# Side-chain requirements of an antibody interface with a DUF427 protein

An arginine in a surface loop of the target, a DUF427 domain-containing protein, offers a binder both a positive charge and a long aliphatic stem. Near it lie a strand leucine and a loop aspartate. The binder examined here is an antibody Fv.

Target sequence: MAKAMWNGQTVAESESFETVEGNIYFPEESVKREFLRPSSTSSSCPWKGQARYFTLLVDGQENPDAAWYYPDPKPAARSVKHHIAFWRGVEVSK

Starting Fv: VH: QVQLPESGPRLVKPSETLSLTCSVSGESFKKSEVLYTWIRQHPGKGLEWIGNIAGSGRTIYSPSLKTRLTISIDTSKNQFYLRLNSATAADTAVYYCARRVIQVDDDTGTPQYREVWGQGTTVTVSS VL: DIVMTQSPLSLPVTPGEPASISCRSSQSLSSSGGYSYLDWYLQKPGQSPQLLIYLASNRASGVPDRFSGSGSGTYFTLKISRVEAEDVGVYYCMQSLNGPRTFGQGTKVEIK

Predicted starting complex, target first:
């Protein structure tokens, strides 16, 4: 069971997940969407493709770009499509 | 225009409970976007944060007041409350309520704060 | 508790001149993403506090651009580029990092 927590709330929890480069990727349906807000931030990975980000907003506190995902991953990273990962102080455990 | 008037008894006897209500007017917000706060200011002193309550009902309290403090919300009345048990003269202060709304720009994802404070009400704890 | 220490505590000013107030925290207020959870407030005489700056450097709606905030980690500065008579009052910094919030002790700004 993987779990992501921030600001005292569970933002994602799933028995099913992917692990890539030590990061846990949660199925998008396991993420609480009320805590996600769009972000214009993007980044590029040579073998995963272009990452997009979400800002977390939980109980009146924001964490900009604290979640990322690959909407159209390159073939070597197809396993993370439809998955979301967390960083920037989000507590992730298995 | 958003208004946050505080109300409640202005004189409280020692050992009794200090109770205040903050009435919130204006538009409603999603639970994740809003935070309600109580602050006080002792005579001639600076601001002291008391605690807050989120739209979810989750609270955080000042450690020095935590054992006497309850903050609650009634969304049907658009009110949130401060209850401070076992009042002493040291609780004499002006009490403020405040609402913070954080809205994230749909295009850029950047947060924008909007914060409104009540006018403050003086509570005196005296025999 | 995160202790917030302001300097100076009293700041006499002349209208038209710049002013600067500092705020130090006992712990870093920076997130791993580079944001600093530090806000500035002004309490004008006889009024409730009002938010001036949030996240160290963002002006709140309606706040004049003569006000600016900067800093990161444990040291933050509020600057007024050209003080006006309406800027008198007590300025507070406040940390909003996880958990209980705390205010600085305040800086009283008044006309000389």
């Amino acid at each position: 069971m993987a779990k992501a927590m921030w600001n005292g709330q569970t933002v994602a929890e799933s028995e099913s997940f992917e692990t890539v480069e030590g990061n846990i990727y949660f199925p998008e349906e396991s993420v609480k969407r009320e805590f996600l807000r769009p972000s214009s931030t993007s980044s590029s990975c040579p073998w995963k493709g272009q990452a997009r980000y979400f800002t977390l907003l939980v109980d009146g506190q924001e964490n900009p770009d604290a979640a990322w995902y690959y909407p159209d991953p390159k073939p070597a990273a197809r396993s993370v499509k439809h998955h979301i990962a967390f960083w920037r102080g989000v507590e992730v455990s298995k | 225009q958003v208004q946050l008037p505080e109300s409640g008894p202005r004189l409280v006897k020692p050992s009794e409970t200090l109770s205040l209500t903050c009435s919130v007017s204006g538009e409603s917000f999603k639970k994740s976007e809003v935070l309600y706060t109580w602050i006080r200011q002792h005579p001639g002193k600076g601001l002291e944060w008391i605690g807050n309550i989120a739209g979810s009902g989750r609270t955080i309290y000042s450690p020095s007041l935590k054992t006497r403090l309850t903050i609650s919300i009634d969304t049907s009345k658009n009110q949130f409350y401060l209850r401070l048990n076992s009042a002493t003269a040291a609780d004499t202060a002006v009490y403020y309520c405040a609402r913070r709304v954080i809205q994230v720009d749909d295009d850029t994802g950047t947060p924008q704060y909007r914060e409104v404070w009540g006018q403050g009400t003086t509570v005196t704890v005296s025999s | 508790d995160i202790v917030m220490t302001q300097s100076p505590l009293s700041l006499p000013v002349t209208p038209g001149e710049p002013a600067s107030i500092s705020c130090r925290s006992s712990q870093s207020l920076s997130s791993s993403g580079g944001y600093s959870y530090l806000d500035w407030y002004l309490q004008k005489p006889g009024q409730s506090p009002q938010l001036l700056i949030y996240l160290a450097s963002n002006r709140a709606s309606g706040v004049p651009d003569r006000f600016s905030g900067s800093g990161s980690g444990t040291y933050f500065t509020l600057k007024i580029s050209r003080v006006e008579a309406e800027d008198v009052g007590v300025y507070y910094c406040m940390q909003s990092l996880n958990g209980p919030r705390t205010f600085g002790q305040g800086t009283k700004v008044e006309i000389k």

Numbering is sequential along each chain and follows no antibody convention. Initially, the heavy-chain loops cover the target's R37, L57 and D59, while the light-chain loops reach its Q61, P64 and R88. Every structure, gain, loss and neutral result described is estimated by computation, not measured. Each step modifies the baseline, the best design so far.

## 1. Heavy-chain V104->A

V104, in CDR-H3, rests against target R37. The calculation strongly disfavors alanine and finds no reliable binding mode. Valine's branched side chain probably supplies useful packing against the arginine stem.

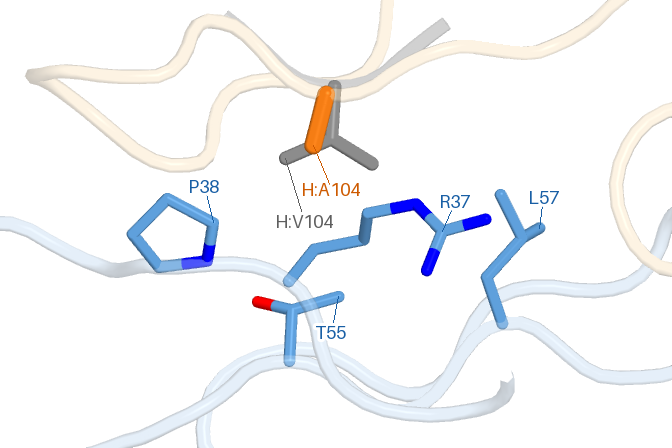
Heavy-chain V104->A near target R37 and P38, with the old side chain gray, the new one orange and target residues blue. The close-ups each come from a single predicted structure, whose polar contacts are dashed; some don't hold up in repeat predictions, and the text doesn't count them.

## 2. Heavy-chain S32->W + G109->S

S32, in CDR-H1, hydrogen-bonds to target E34, R37 and G60, and the backbone of G109, in CDR-H3, bonds to target T55. The pair is heavily disfavored. No dependable complex emerges, and neither substitution can be blamed individually.

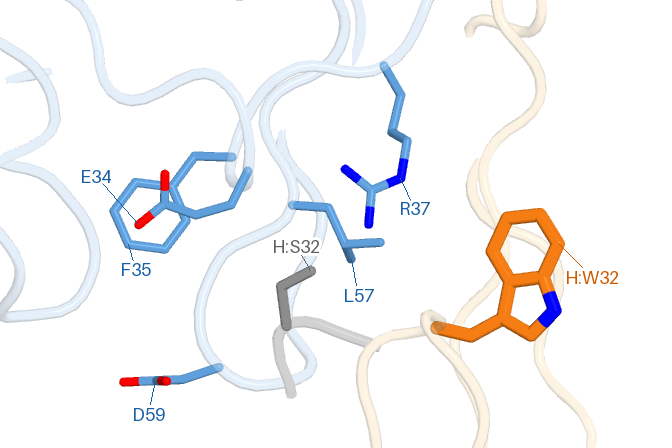
Heavy-chain S32->W superimposed on the earlier pose, near target E34, F35 and R37.

## 3. Heavy-chain E33->D + G109->A + light-chain S31->R

E33, in CDR-H1, forms a salt bridge with target R37 and touches target L57. G109 bonds to target T55, while S31, in CDR-L1, has no stable partner. Favored by the calculation, this combination becomes the baseline.

D33 preserves the glutamate's contacts, the A109 backbone bonds to target S40, and R31 lies against target W6 and G89. Neighboring contacts also shift, with light-chain G33 replacing light-chain S32 at target R88. The loops may fit better, but the credit cannot be divided.

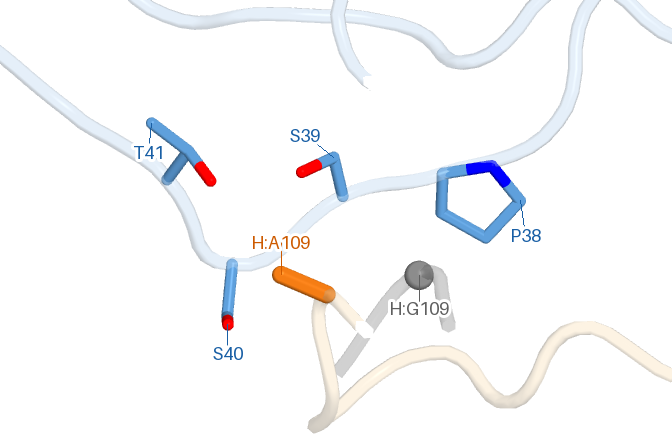
Heavy-chain G109->A beside target P38, S39 and S40.

## 4. Heavy-chain D33->N + light-chain N98->D

D33 pairs with target R37, whereas N98, in CDR-L3, only grazes target N7. The variant is strongly disfavored and cannot be placed with confidence. Neutralizing D33 is a plausible cause, although the new light-chain acid may contribute.

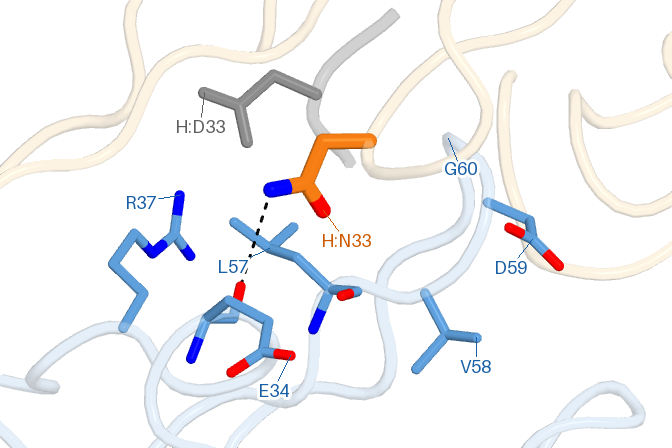
Heavy-chain D33->N near target R37 and L57.

## 5. Heavy-chain I102->R + light-chain G33->S

I102, in CDR-H3, lies across target L57, G60, Q61 and E62, and the backbone of G33, in CDR-L1, bonds to target R88. The calculation disfavors these substitutions by a wide margin, leaving the pose uncertain. A long, charged side chain may not fit the isoleucine's place, though its effect is not isolated.

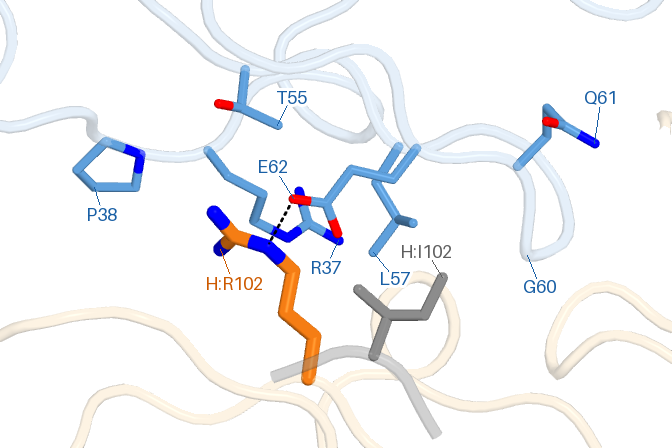
Heavy-chain I102->R among target L57, G60, Q61 and E62.

## 6. Heavy-chain S32->Q + S56->F

S32 shares a backbone hydrogen bond with target G60, and S56, in CDR-H2, bonds to target D59. This pair is disfavored. Neither new residue holds a persistent contact, so the lost hydrogen bonds may account for the decline.

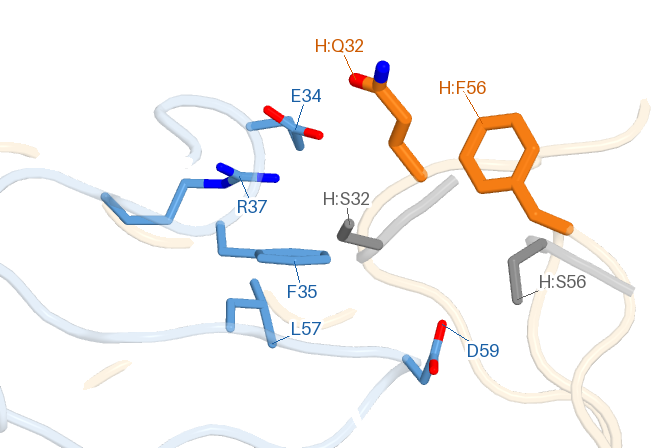
Heavy-chain S32->Q + S56->F near target E34, F35 and D59.

## 7. Heavy-chain S56->T

The serine that bonds to target D59 here gains a methyl group. The calculation disfavors the change. T56 keeps the bond, while light-chain R31 loses contact with target G89. A hydroxyl alone is apparently insufficient, and the extra bulk may alter the fit.

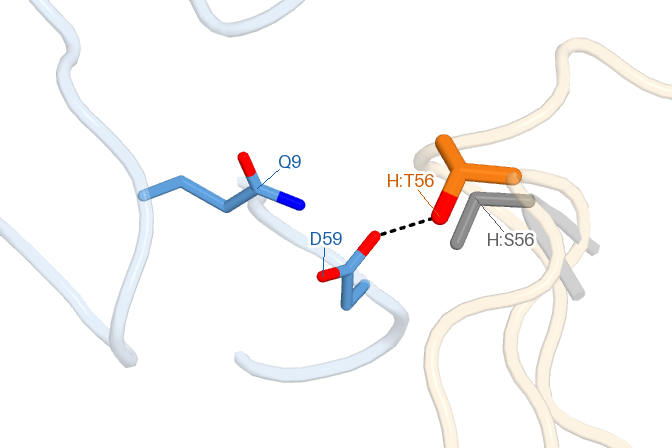
Heavy-chain S56->T beside target Q9 and D59.

## 8. Heavy-chain D33->S

D33 contacts both R37 and L57 of the target. Serine is strongly disfavored, with no trustworthy pose. This lone substitution shows that the position matters, most likely because a carboxylate complements the arginine's charge.

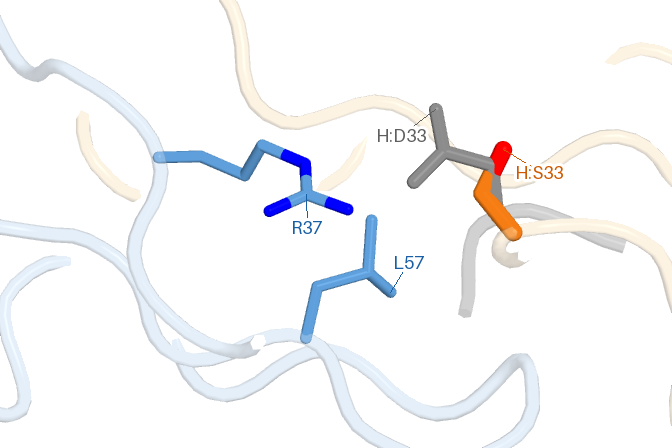
Heavy-chain D33->S overlaid on the earlier pose, beside target R37 and L57.

## 9. Heavy-chain S32->A + D33->T + light-chain Y35->D

S32 bonds to target G60, D33 pairs with target R37, and Y35, in CDR-L1, leans on target P64. The calculation heavily disfavors the set and yields no convincing complex. Losing the heavy-chain acid could suffice, although the aromatic contact with proline is also removed.

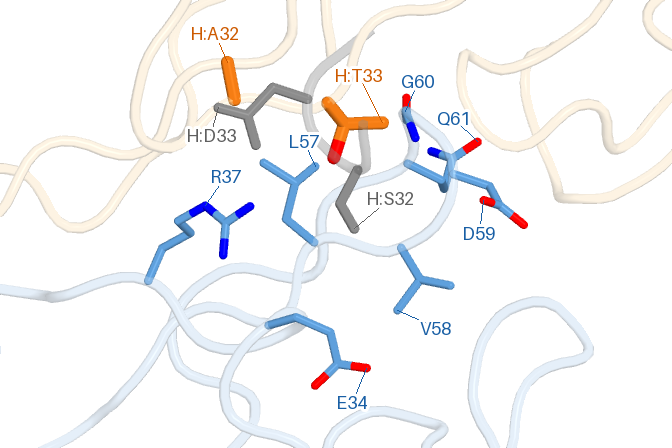
Heavy-chain S32->A + D33->T placed on the earlier pose, near target R37, L57 and G60.

## 10. Heavy-chain S32->W + light-chain G34->I

S32 meets target G60 through its backbone, and G34, in CDR-L1, brushes target R88. The pair is favored and carried forward.

W32 spreads over target Q9, E34, F35 and D59, with backbone bonds to D59 and G60, whereas I34 has no consistent partner. Heavy-chain R58 exchanges its salt bridge with target D59 for a hydrogen bond to target N7. Either indole packing or a reshaped light-chain loop could explain the gain.

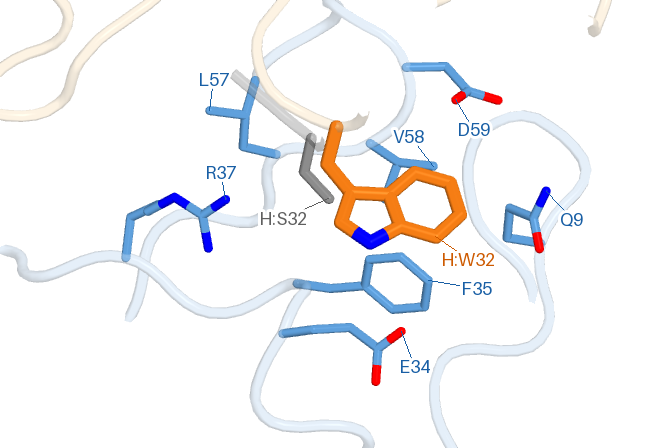
Heavy-chain S32->W among target Q9, E34, F35 and D59.

## 11. Heavy-chain D33->N + V34->E

D33 engages target R37 and L57, while its CDR-H1 neighbor V34 skims target D59 and G60. The result is strongly disfavored. N33 still touches L57 but forms no salt bridge, again suggesting that charge matters. The new glutamate remains peripheral and may also repel target D59.

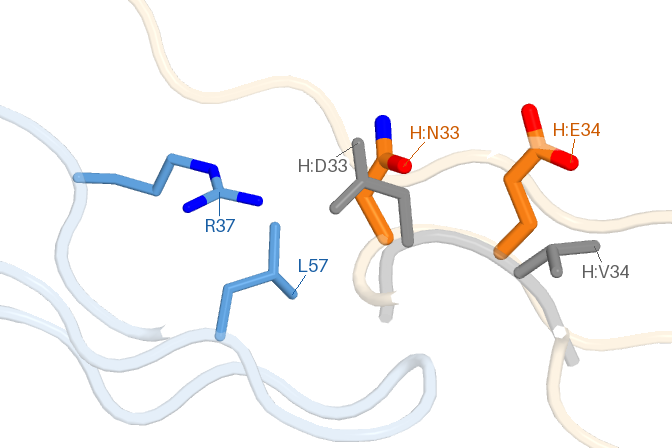
Heavy-chain D33->N + V34->E near target R37 and L57.

## 12. Heavy-chain P111->T

P111, in CDR-H3, sits against target E62. The calculation favors threonine, which enters the baseline. T111 scarcely reaches E62, and some packing elsewhere disappears, so the contacts do not explain the improvement. Relief of proline's backbone constraint is one possibility.

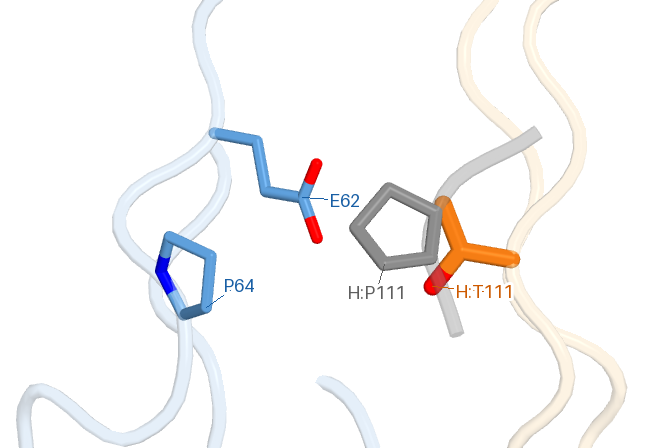
Heavy-chain P111->T beside target E62 and P64.

## 13. Heavy-chain L35->P + light-chain R31->L + Y35->F

Heavy-chain L35 lightly touches target D59 and G60, while light-chain R31 and Y35 contact target W6 and P64, respectively. Together the substitutions are heavily disfavored, and no reliable arrangement is found. Proline might distort CDR-H1, but the light-chain changes could equally be responsible.

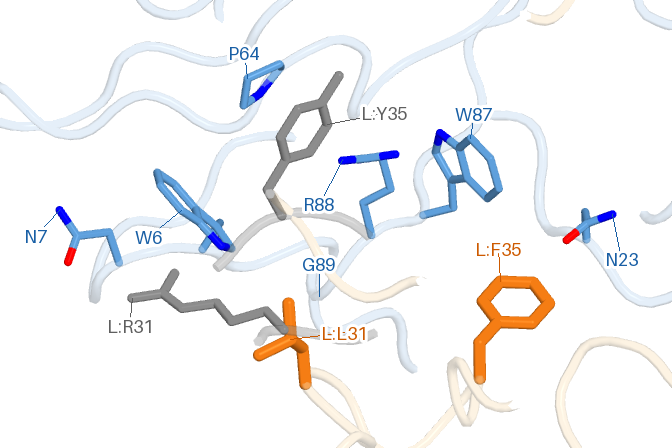
Light-chain R31->L + Y35->F near target W6, P64 and R88.

## 14. Heavy-chain W32->S

W32 now covers target Q9, E34, F35, V58 and D59 and hydrogen-bonds to E34, D59 and G60. Reversion to serine is favored by the calculation and sets a new baseline.

S32 retains only the F35 contact and the G60 backbone bond, so added contacts cannot be the reason. The result hints that light-chain I34 drove the gain in step 10, although the background has since changed.

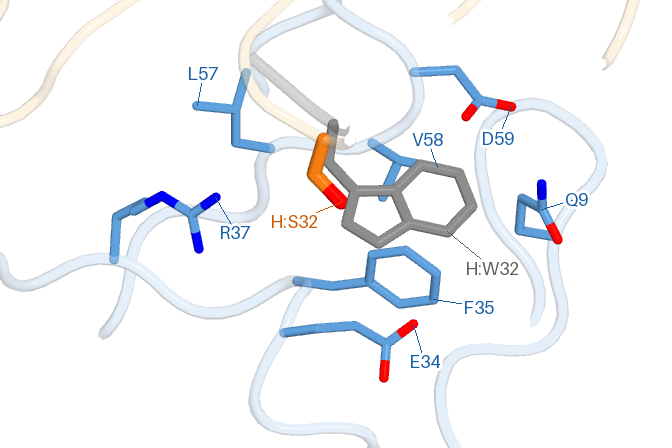
Heavy-chain W32->S among target Q9, E34, F35 and D59.

## 15. Heavy-chain D105->F

D105, in CDR-H3, makes only glancing contact with target P38. Phenylalanine proves strongly disfavored. It finds no lasting partner, and other residues of the loop actually gain packing, leaving the result unexplained by contacts. An exposed hydrophobic ring may be costly.

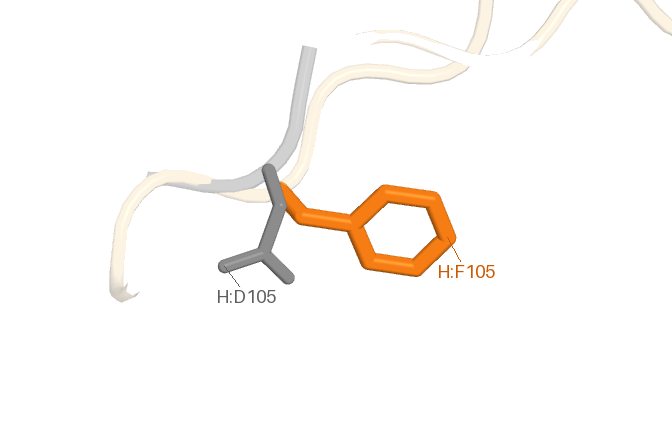
Heavy-chain D105->F, with no target residue near enough to draw.

## 16. Heavy-chain D106->E + light-chain Y35->K + Y37->R

D106, in CDR-H3, grazes target P38. In CDR-L1, Y35 rests on target P64, while Y37 touches target Q61 and bonds to the backbone of target E62. The calculation is essentially indifferent, and the baseline stands.

Light-chain K35 still meets P64, and light-chain R37 keeps the E62 bond while packing against target W6. Heavy-chain E106 stays marginal. Long basic side chains seem able to cover the tyrosines' roles.

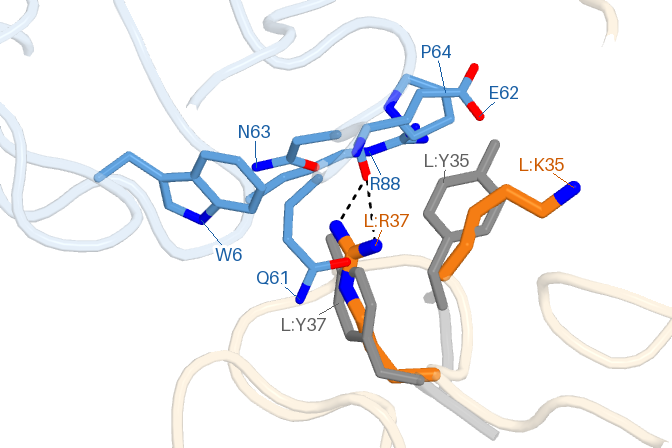
Light-chain Y35->K + Y37->R near target W6, Q61, E62 and P64.

## 17. Heavy-chain S56->L

S56 donates a hydrogen bond to target D59. The calculation strongly disfavors leucine. L56 cannot make that bond and merely brushes target E34 and F35, while CDR-H1 loses its S32 bond to target G60 and its D33 contact with target L57. With steps 6 and 7, this suggests a need for both small size and a hydroxyl.

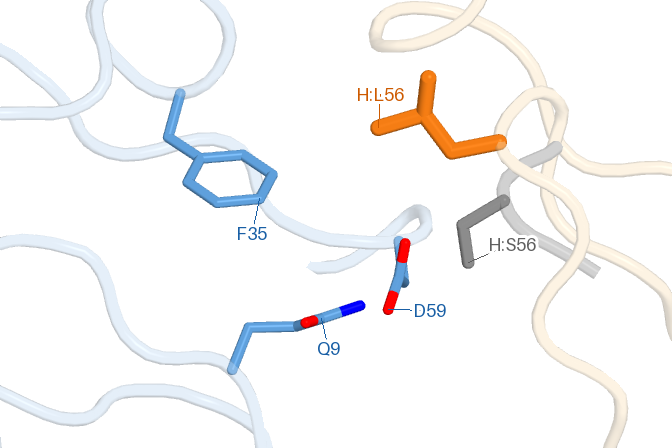
Heavy-chain S56->L beside target Q9, F35 and D59.

## 18. Heavy-chain K30->R

K30, in CDR-H1, holds a positive charge close to target R37. Arginine is neither clearly favored nor disfavored, so lysine stays. R30 adds packing against R37, but the like charges remain adjacent, which may explain the lack of benefit.

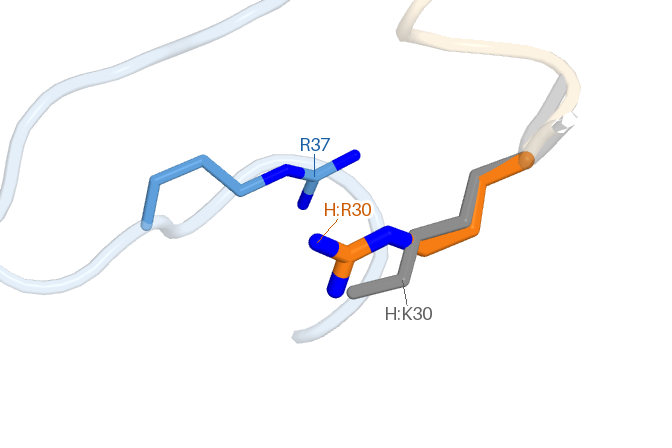
Heavy-chain K30->R beside target R37.

## The resulting design and the target's preferences

The best design is that of step 14, which is strongly favored over the start and has a confidently predicted interface. It carries heavy-chain E33->D + G109->A + P111->T and light-chain S31->R + G34->I.

Final Fv: VH: QVQLPESGPRLVKPSETLSLTCSVSGESFKKSDVLYTWIRQHPGKGLEWIGNIAGSGRTIYSPSLKTRLTISIDTSKNQFYLRLNSATAADTAVYYCARRVIQVDDDTATTQYREVWGQGTTVTVSS VL: DIVMTQSPLSLPVTPGEPASISCRSSQSLSRSGIYSYLDWYLQKPGQSPQLLIYLASNRASGVPDRFSGSGSGTYFTLKISRVEAEDVGVYYCMQSLNGPRTFGQGTKVEIK

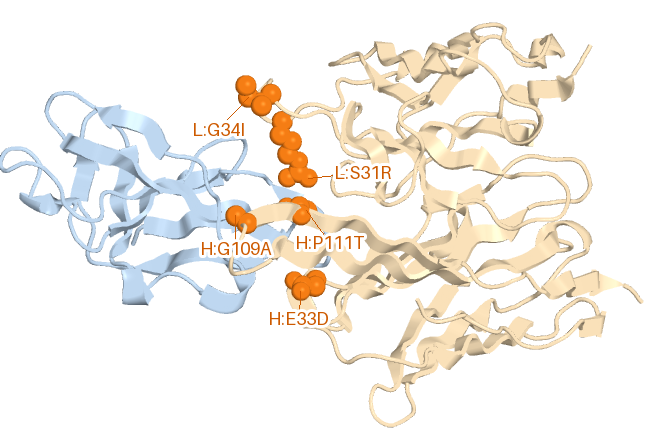
The final complex, with the target pale blue, the binder pale orange and side chains that differ from the start as orange spheres.

The predictions favor an acid at heavy-chain 33 to pair with target R37, supported by valine's nonpolar bulk at heavy-chain 104. They favor serine at heavy-chain 56 for bonding to target D59, serine over tryptophan at heavy-chain 32, and threonine over proline at heavy-chain 111. The preferred model also places heavy-chain I102 on target L57 and heavy-chain A109 along target P38 to S40, although neither is tested alone. Light-chain 35 and 37 appear more permissive, accepting long basic side chains that preserve contact with target P64 and E62.

The calculation argues against neutralizing heavy-chain 33, shortening heavy-chain 104, enlarging heavy-chain 56 or placing phenylalanine at heavy-chain 105. At this site, it tends to favor matched charge and compact, well-placed side chains over added bulk.